Designing a minibinder against NusB

The binder covers a patch of the bacterial transcription antitermination protein NusB where helices present aromatic, aliphatic and polar side chains beside a glycine-rich loop.

Target sequence: MDSNHTGAKSPAKKRGGRSARRRSREFALQGVYQWLMSHTDPEAIDAAALEAEDFDKADQAFYRELLHGVTEEFPSLEASYAPHIDREVTSLSPIERAILLIGTYELKNTTTPYRVVINEAVELAKSFGGSDGFKYVNGVLDKMVPELRPYEVVKGKNA

Starting binder, 64 residues: MTDEEVEEAFEEMLRKPAKTPEERMRYLFKFLSLLAKHKPEISPEFHDEMLRRLDEAIREVERR

Folding the sequences together gives this model.
Amino acid sequence: MDSNHTGAKSPAKKRGGRSARRRSREFALQGVYQWLMSHTDPEAIDAAALEAEDFDKADQAFYRELLHGVTEEFPSLEASYAPHIDREVTSLSPIERAILLIGTYELKNTTTPYRVVINEAVELAKSFGGSDGFKYVNGVLDKMVPELRPYEVVKGKNA
Amino acid sequence: MTDEEVEEAFEEMLRKPAKTPEERMRYLFKFLSLLAKHKPEISPEFHDEMLRRLDEAIREVERR
């Protein structure tokens, strides 16, 4: 009997079970924010997240993929979104920066539909970010879709 | 919570003794969660100010 755990290669879940993944993104945002601001080791961030009251409602594997993927690929992720912002990366609020990192990671490295990635990033910005930050996040990620998801481009809402 | 109650919570968190910089950081990151929870109840301009002050407080702990 072969046990081959390739993790990210097996997910088949649709949007219908999204509340656990939304919780994962919220924890990952807080973890990426912490990492950006204090350079706390990602494993220490994980240990703190495991103690959070609602963490048991999150998809833990997805949380870890996001946090560790962002920190491991940080320079590449920022290089991907930087051409689409109108200011220096260091002028972004730390929350907006963290959301863009997670969103870019998902567009590059996961099978999550791009409409879901962008919608979830907007929801994070509405919950955690400053005024109108969600519009900014939406605009930046939307510009990246043709480059990062060329085969997934949606034709619009016409029947 | 009101703008004033959120501000007092932030100031109390800054005054709370911490034995290590890591403990101080945990207090500050918990405040991020509190701020997000109460965002619909406070003015947008005040929320934006609190994010800036949180950012500054975290950077001060990091600089030590």

All structures and binding changes here are computed, not measured in the lab. Each mutant carries substitutions in the binder and is compared with the running best, initially the starting design. Only mutants predicted to improve are carried forward.

1. Should I expect aspartate 48 to glutamate to boost binding? Prediction: No, expect a steep decline. In helix 3, Asp48 rests against target Gly130 and hydrogen-bonds to the backbone and side chain of target Ser131. Glutamate keeps the charge but only grazes the glycine, suggesting that its extra carbon carries the carboxylate out of position.

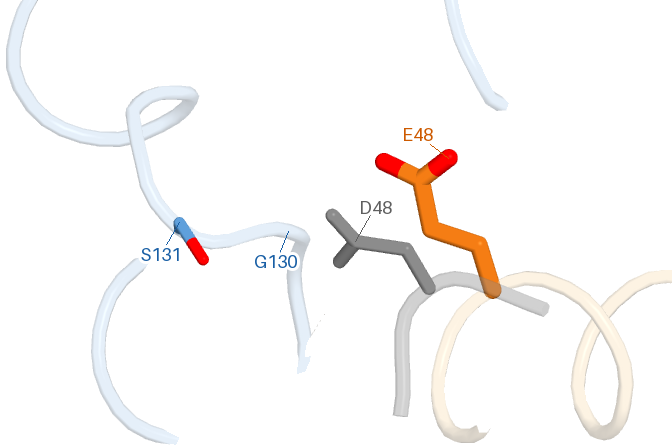
Aspartate 48 to glutamate beside target Gly130 and Ser131, with the old side chain gray, the new one orange and target residues blue. Dashes in these pictures mark polar contacts in a single prediction; the text goes by what most predictions agree on, which may be fewer bonds.

2. Does binding rise after changing leucine 51 to asparagine? Prediction: No, it falls sharply. Leu51, in helix 3, lies against target Gly129, whereas the mutant cannot be placed reliably. Glycine leaves the backbone exposed, and a nonpolar side chain may cover it better than a polar amide.

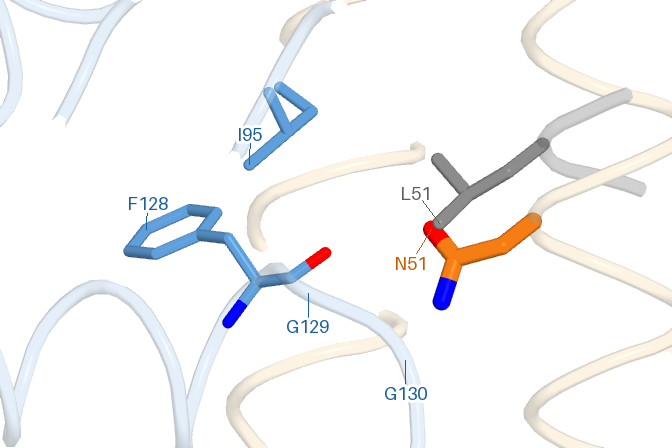
Leucine 51 to asparagine, near target Phe128 and Gly129.

3. Would aspartate 55 to isoleucine make a stronger or weaker binder? Prediction: Much weaker. Asp55, in helix 3, meets target Met37 and Pro94. These nonpolar neighbors might seem to suit isoleucine, yet no dependable bound arrangement emerges. The contacts do not explain the loss.

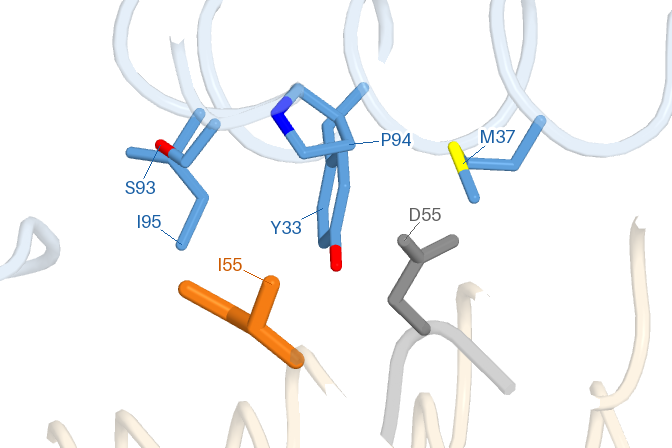
Aspartate 55 to isoleucine, near target Tyr33, Met37 and Pro94.

4. With leucine 32 to phenylalanine and leucine 54 to tyrosine, does the binder become less sticky? Prediction: Yes, far less sticky. Leu32, in helix 2, nestles among target Tyr33, Ile95 and Phe128, while Leu54, in helix 3, skims that tyrosine. The mutant's placement is uncertain. The rings may crowd the interface, but neither can be blamed alone.

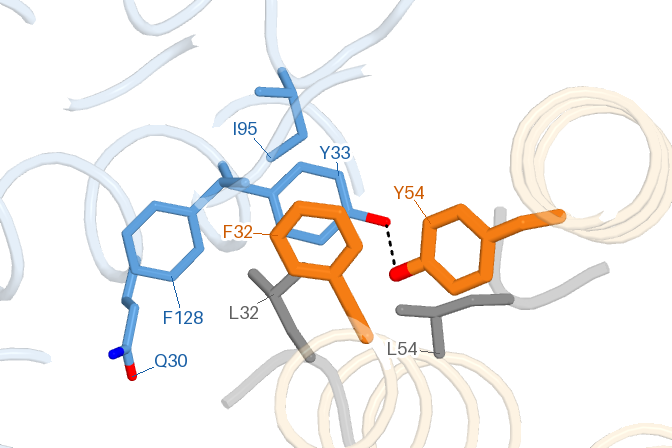
Leucine 32 to phenylalanine and leucine 54 to tyrosine, near target Tyr33, Ile95 and Phe128.

5. Alanine 36 to glutamate with aspartate 48 to glutamate: good or bad for binding? Prediction: Bad; binding drops steeply. Ala36, in helix 2, touches target Phe128, and Asp48 holds the target loop. The mutant finds no convincing fit. Glu48 is already damaging alone, so the effect of Glu36 is unresolved.

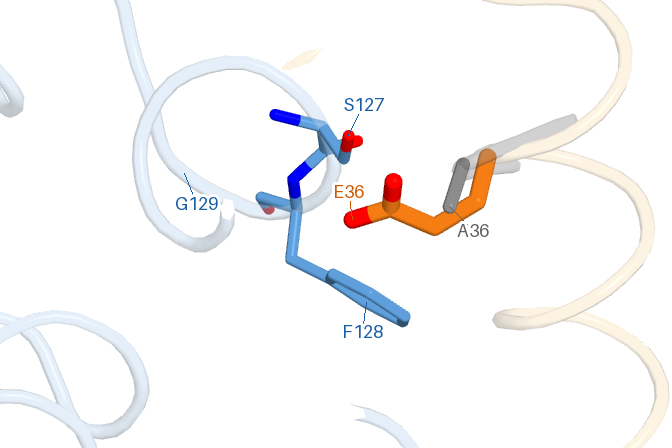
Alanine 36 to glutamate, overlaid on the earlier design's pose, near target Ser127 and Phe128.

6. Should I expect leucine 32 to asparagine to boost binding? Prediction: No, expect a large decline. Leucine's contacts with target Tyr33, Ile95 and Phe128 give way to an uncertain placement. An amide probably sheds water in this greasy patch without finding compensating hydrogen bonds.

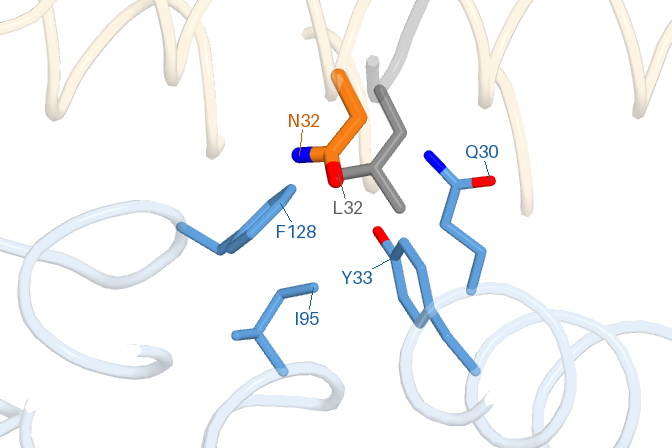
Leucine 32 to asparagine, near target Tyr33, Ile95 and Phe128.

7. Does binding rise after changing phenylalanine 29 to methionine? Prediction: Yes, it rises. In helix 2, Phe29 contacts target Tyr33, Gln34 and Ser38. Methionine trades the serine for target Gln30, and binder Met25 gains contact with target Gln34. A flexible chain may follow this helical surface better than a rigid ring. Met29 joins the running best.

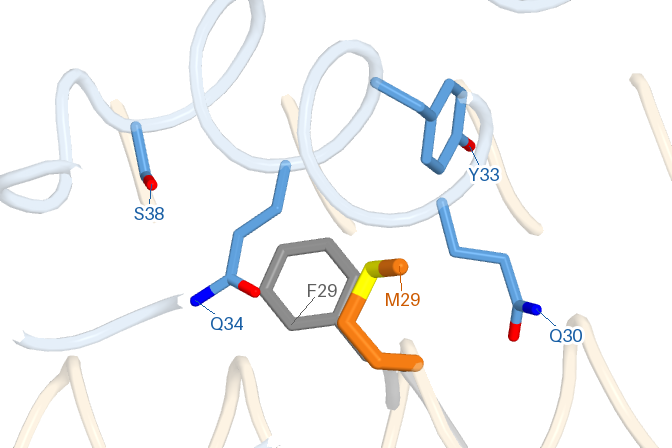
Phenylalanine 29 to methionine, near target Gln30, Tyr33 and Gln34.

8. Would alanine 36 to isoleucine make a stronger or weaker binder? Prediction: Much weaker. Isoleucine keeps contact with target Phe128 and reaches target Gln30. However, binder Leu32 loses its packing against target Phe128, as does binder Lys39 against target Lys126. The added bulk seems to gain a local contact at its neighbors' expense.

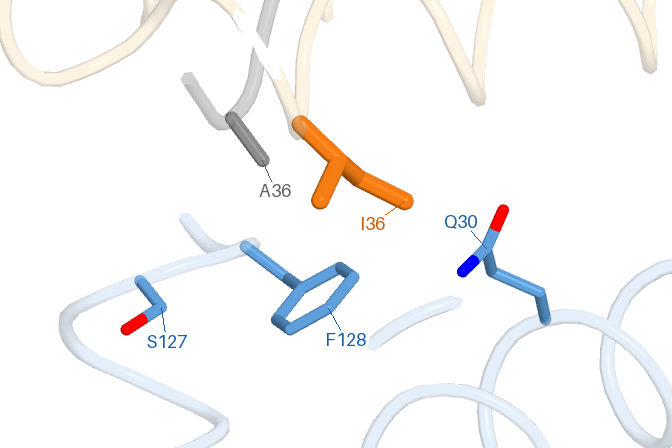
Alanine 36 to isoleucine, near target Gln30 and Phe128.

9. With histidine 47 to asparagine, does the binder become less sticky? Prediction: No, it becomes stickier. His47, in helix 3, only brushes target Phe128 and Gly129. Asparagine hydrogen-bonds to that glycine's backbone, so its compact amide probably suits the loop better. Asn47 is carried forward with Met29.

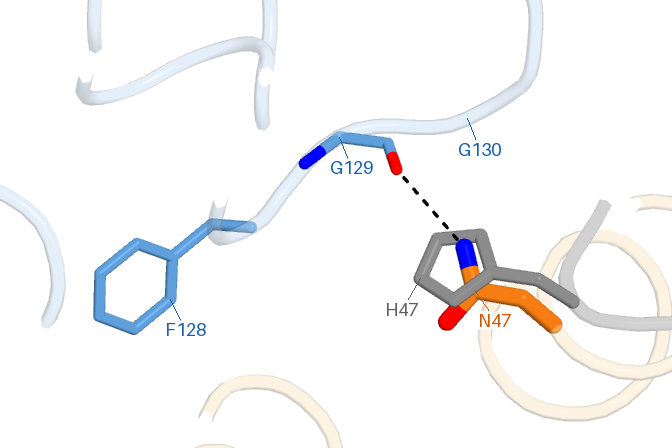
Histidine 47 to asparagine, near target Phe128 and Gly129.

10. Aspartate 55 to tryptophan: good or bad for binding? Prediction: Bad; binding drops sharply. In the running best, Asp55 touches and hydrogen-bonds to target Tyr33, besides meeting target Met37 and Pro94. Tryptophan keeps only the methionine and proline contacts, and binder Arg59 parts from target Met37. Together with the isoleucine mutant, this suggests that a small polar group fits better than hydrophobic bulk.

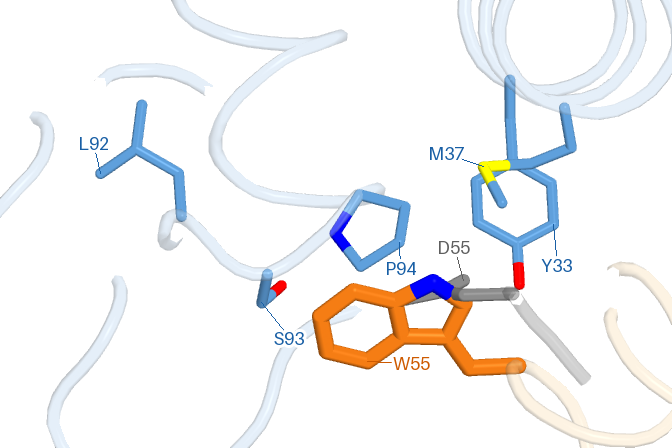
Aspartate 55 to tryptophan, near target Tyr33, Met37 and Pro94.

11. Should I expect methionine 29 to tyrosine to boost binding? Prediction: No, expect a large decline. Methionine lies along target Gln30, Tyr33 and Gln34, while tyrosine scarcely reaches the glutamines. Binder Leu32 also loses target Gln30, and binder Asp55 loses target Met37. Again, a ring appears to fit less well here.

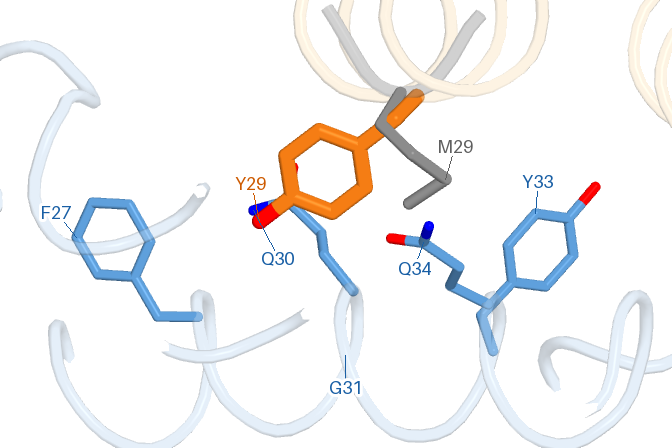
Methionine 29 to tyrosine, near target Gln30, Tyr33 and Gln34.

12. Does binding rise after changing lysine 39 to serine and leucine 54 to isoleucine? Prediction: No, it falls steeply. From helix 2, Lys39 hydrogen-bonds to the backbones of target Lys126 and Gly129; serine bonds to the backbone of target Ser127 instead. Ile54 makes fuller contact with target Tyr33 and binder Ala36 gains target Ser127, but binder Leu32 loses target Gln30. Losing lysine's reach is a plausible cause, though neither substitution is tested alone.

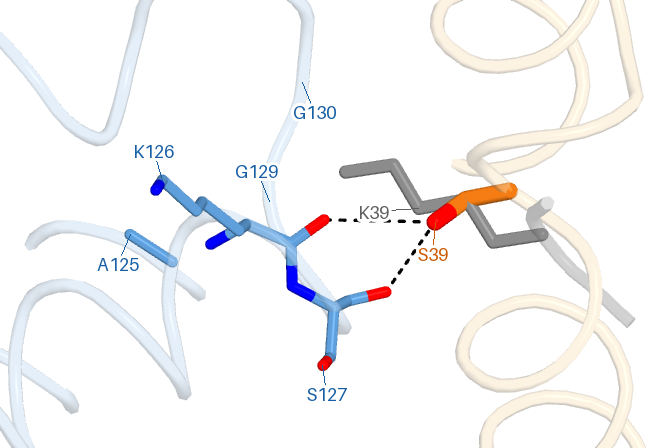
Lysine 39 to serine, near target Lys126, Ser127 and Gly129.

13. Would leucine 32 to phenylalanine with aspartate 48 to glutamate make a stronger or weaker binder? Prediction: Much weaker. Leu32 sits among target Gln30, Tyr33, Ile95 and Phe128, and Asp48 bonds to target Ser131. The mutant has no trustworthy bound structure. Glu48 could account for the loss by itself, so this says little about Phe32.

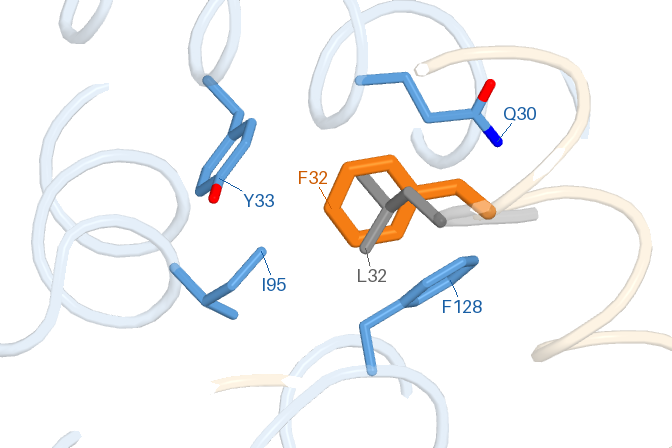
Leucine 32 to phenylalanine, near target Gln30, Tyr33, Ile95 and Phe128.

14. With methionine 29 to phenylalanine and leucine 32 to phenylalanine, does the binder become less sticky? Prediction: Yes, far less sticky. Phe29 keeps target Tyr33 and Gln34 but misses target Gln30, and binder Met25 loses target Gln34. Phe32 retains all of leucine's partners, so the contacts do not reveal any cost it may add.

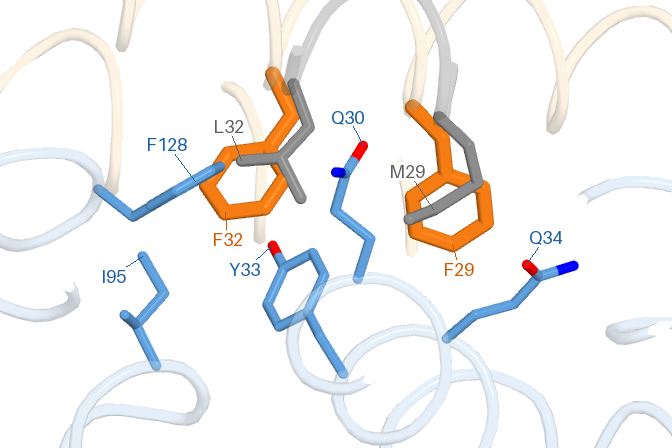
Methionine 29 and leucine 32 each to phenylalanine, near target Gln30, Tyr33 and Phe128.

15. Serine 33 to proline with isoleucine 58 to valine: good or bad for binding? Prediction: Good; affinity rises. In helix 2, proline settles against target Gln30, which serine hardly touches in the running best. In helix 3, valine keeps isoleucine's contact with target Met37 but gives up target Tyr33. Proline often strains helices, but its new packing may help here; the credit cannot be divided. Both substitutions join the running best.

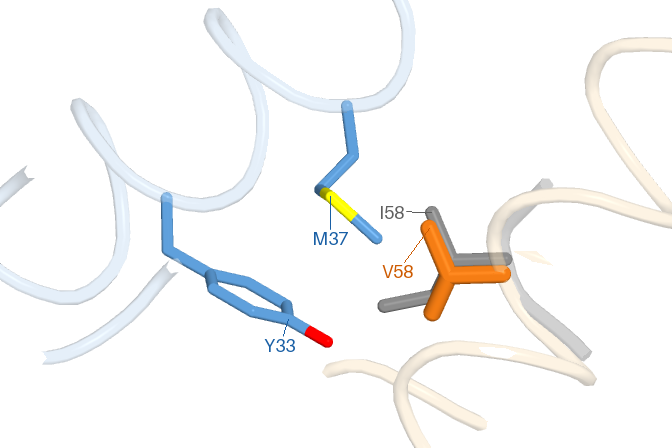
Isoleucine 58 to valine, near target Tyr33 and Met37.

16. Should I expect methionine 29 to phenylalanine to boost binding now? Prediction: No, expect a decline. Position 29 again loses target Gln30, and binder Met25 loses target Gln34. The predicted drop is smaller than in mutant 14, hinting that Phe32 adds harm there, although the running best has since changed.

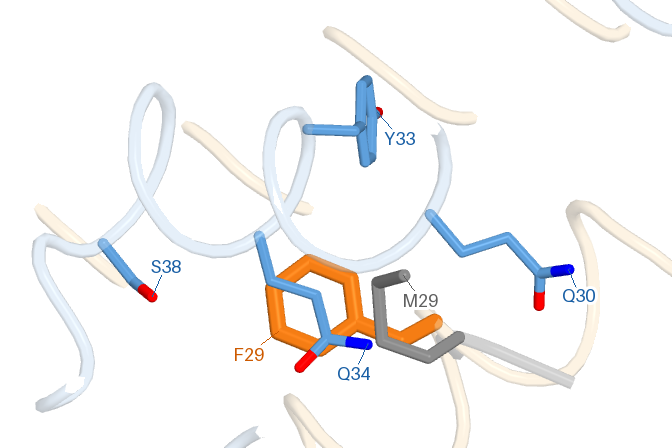
Methionine 29 to phenylalanine, near target Gln30, Tyr33 and Gln34.

17. Does binding rise after changing alanine 36 to aspartate? Prediction: No, it falls sharply. Aspartate loses alanine's contact with target Phe128 and only grazes target Ser127. The binder shifts: its Leu32 and Pro33 leave target Gln30, and its Asp55 leaves target Met37. Since isoleucine also fares poorly, limited space is the likely problem, perhaps compounded by charge.

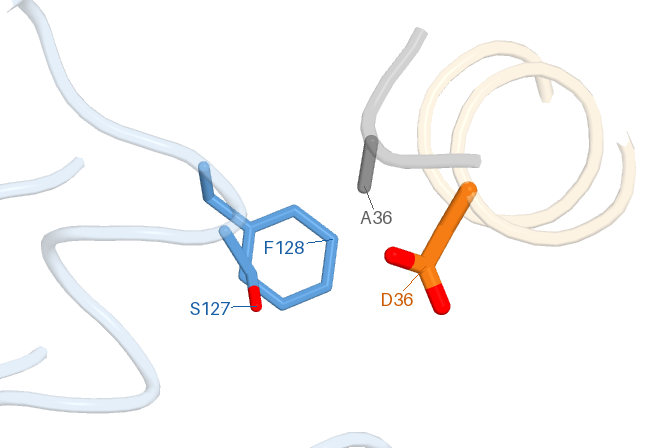
Alanine 36 to aspartate, near target Ser127 and Phe128.

The best design overall is mutant 15, which combines phenylalanine 29 to methionine, serine 33 to proline, histidine 47 to asparagine and isoleucine 58 to valine. It is predicted to bind far better than the starting design, with a confidently modelled interface.

Final sequence: MTDEEVEEAFEEMLRKPAKTPEERMRYLMKFLPLLAKHKPEISPEFNDEMLRRLDEAVREVERR

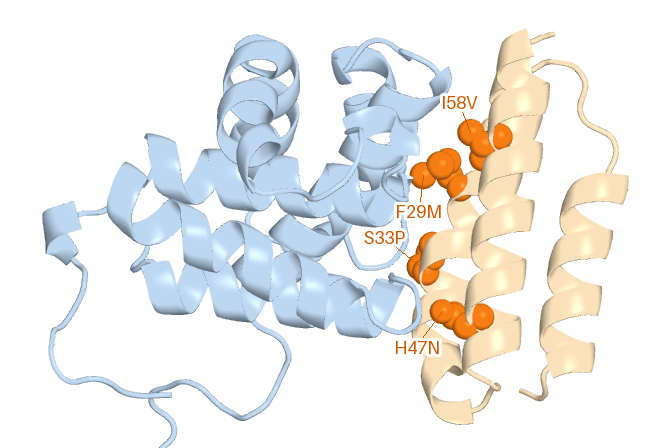
The final complex, with NusB pale blue, the binder pale orange and side chains that differ from the start as orange spheres.

Against the target's helices, the predictions favor mostly aliphatic side chains: flexible Met29 along target Gln30, Tyr33 and Gln34, Leu32 against target Tyr33 and Ile95, and tiny Ala36 beside target Phe128. Binder Pro33 and Val58 are favored as a pair. Position 55 favors aspartate, which can hydrogen-bond to target Tyr33. Binder Met25, Arg59 and Glu62 also touch this surface but are untested.

Around the target's loop, the predictions favor polar groups with the reach to bond to its backbone: binder Asn47 to target Gly129, binder Asp48 to target Ser131, and probably binder Lys39 to target Lys126 and Gly129. The binder's nonpolar Leu51 packs alongside.

In the binder, the predictions argue against aromatic rings at 29 and possibly 32, asparagine at 32 or 51, larger side chains at 36, hydrophobic bulk at 55, and even one extra carbon in the acid at 48.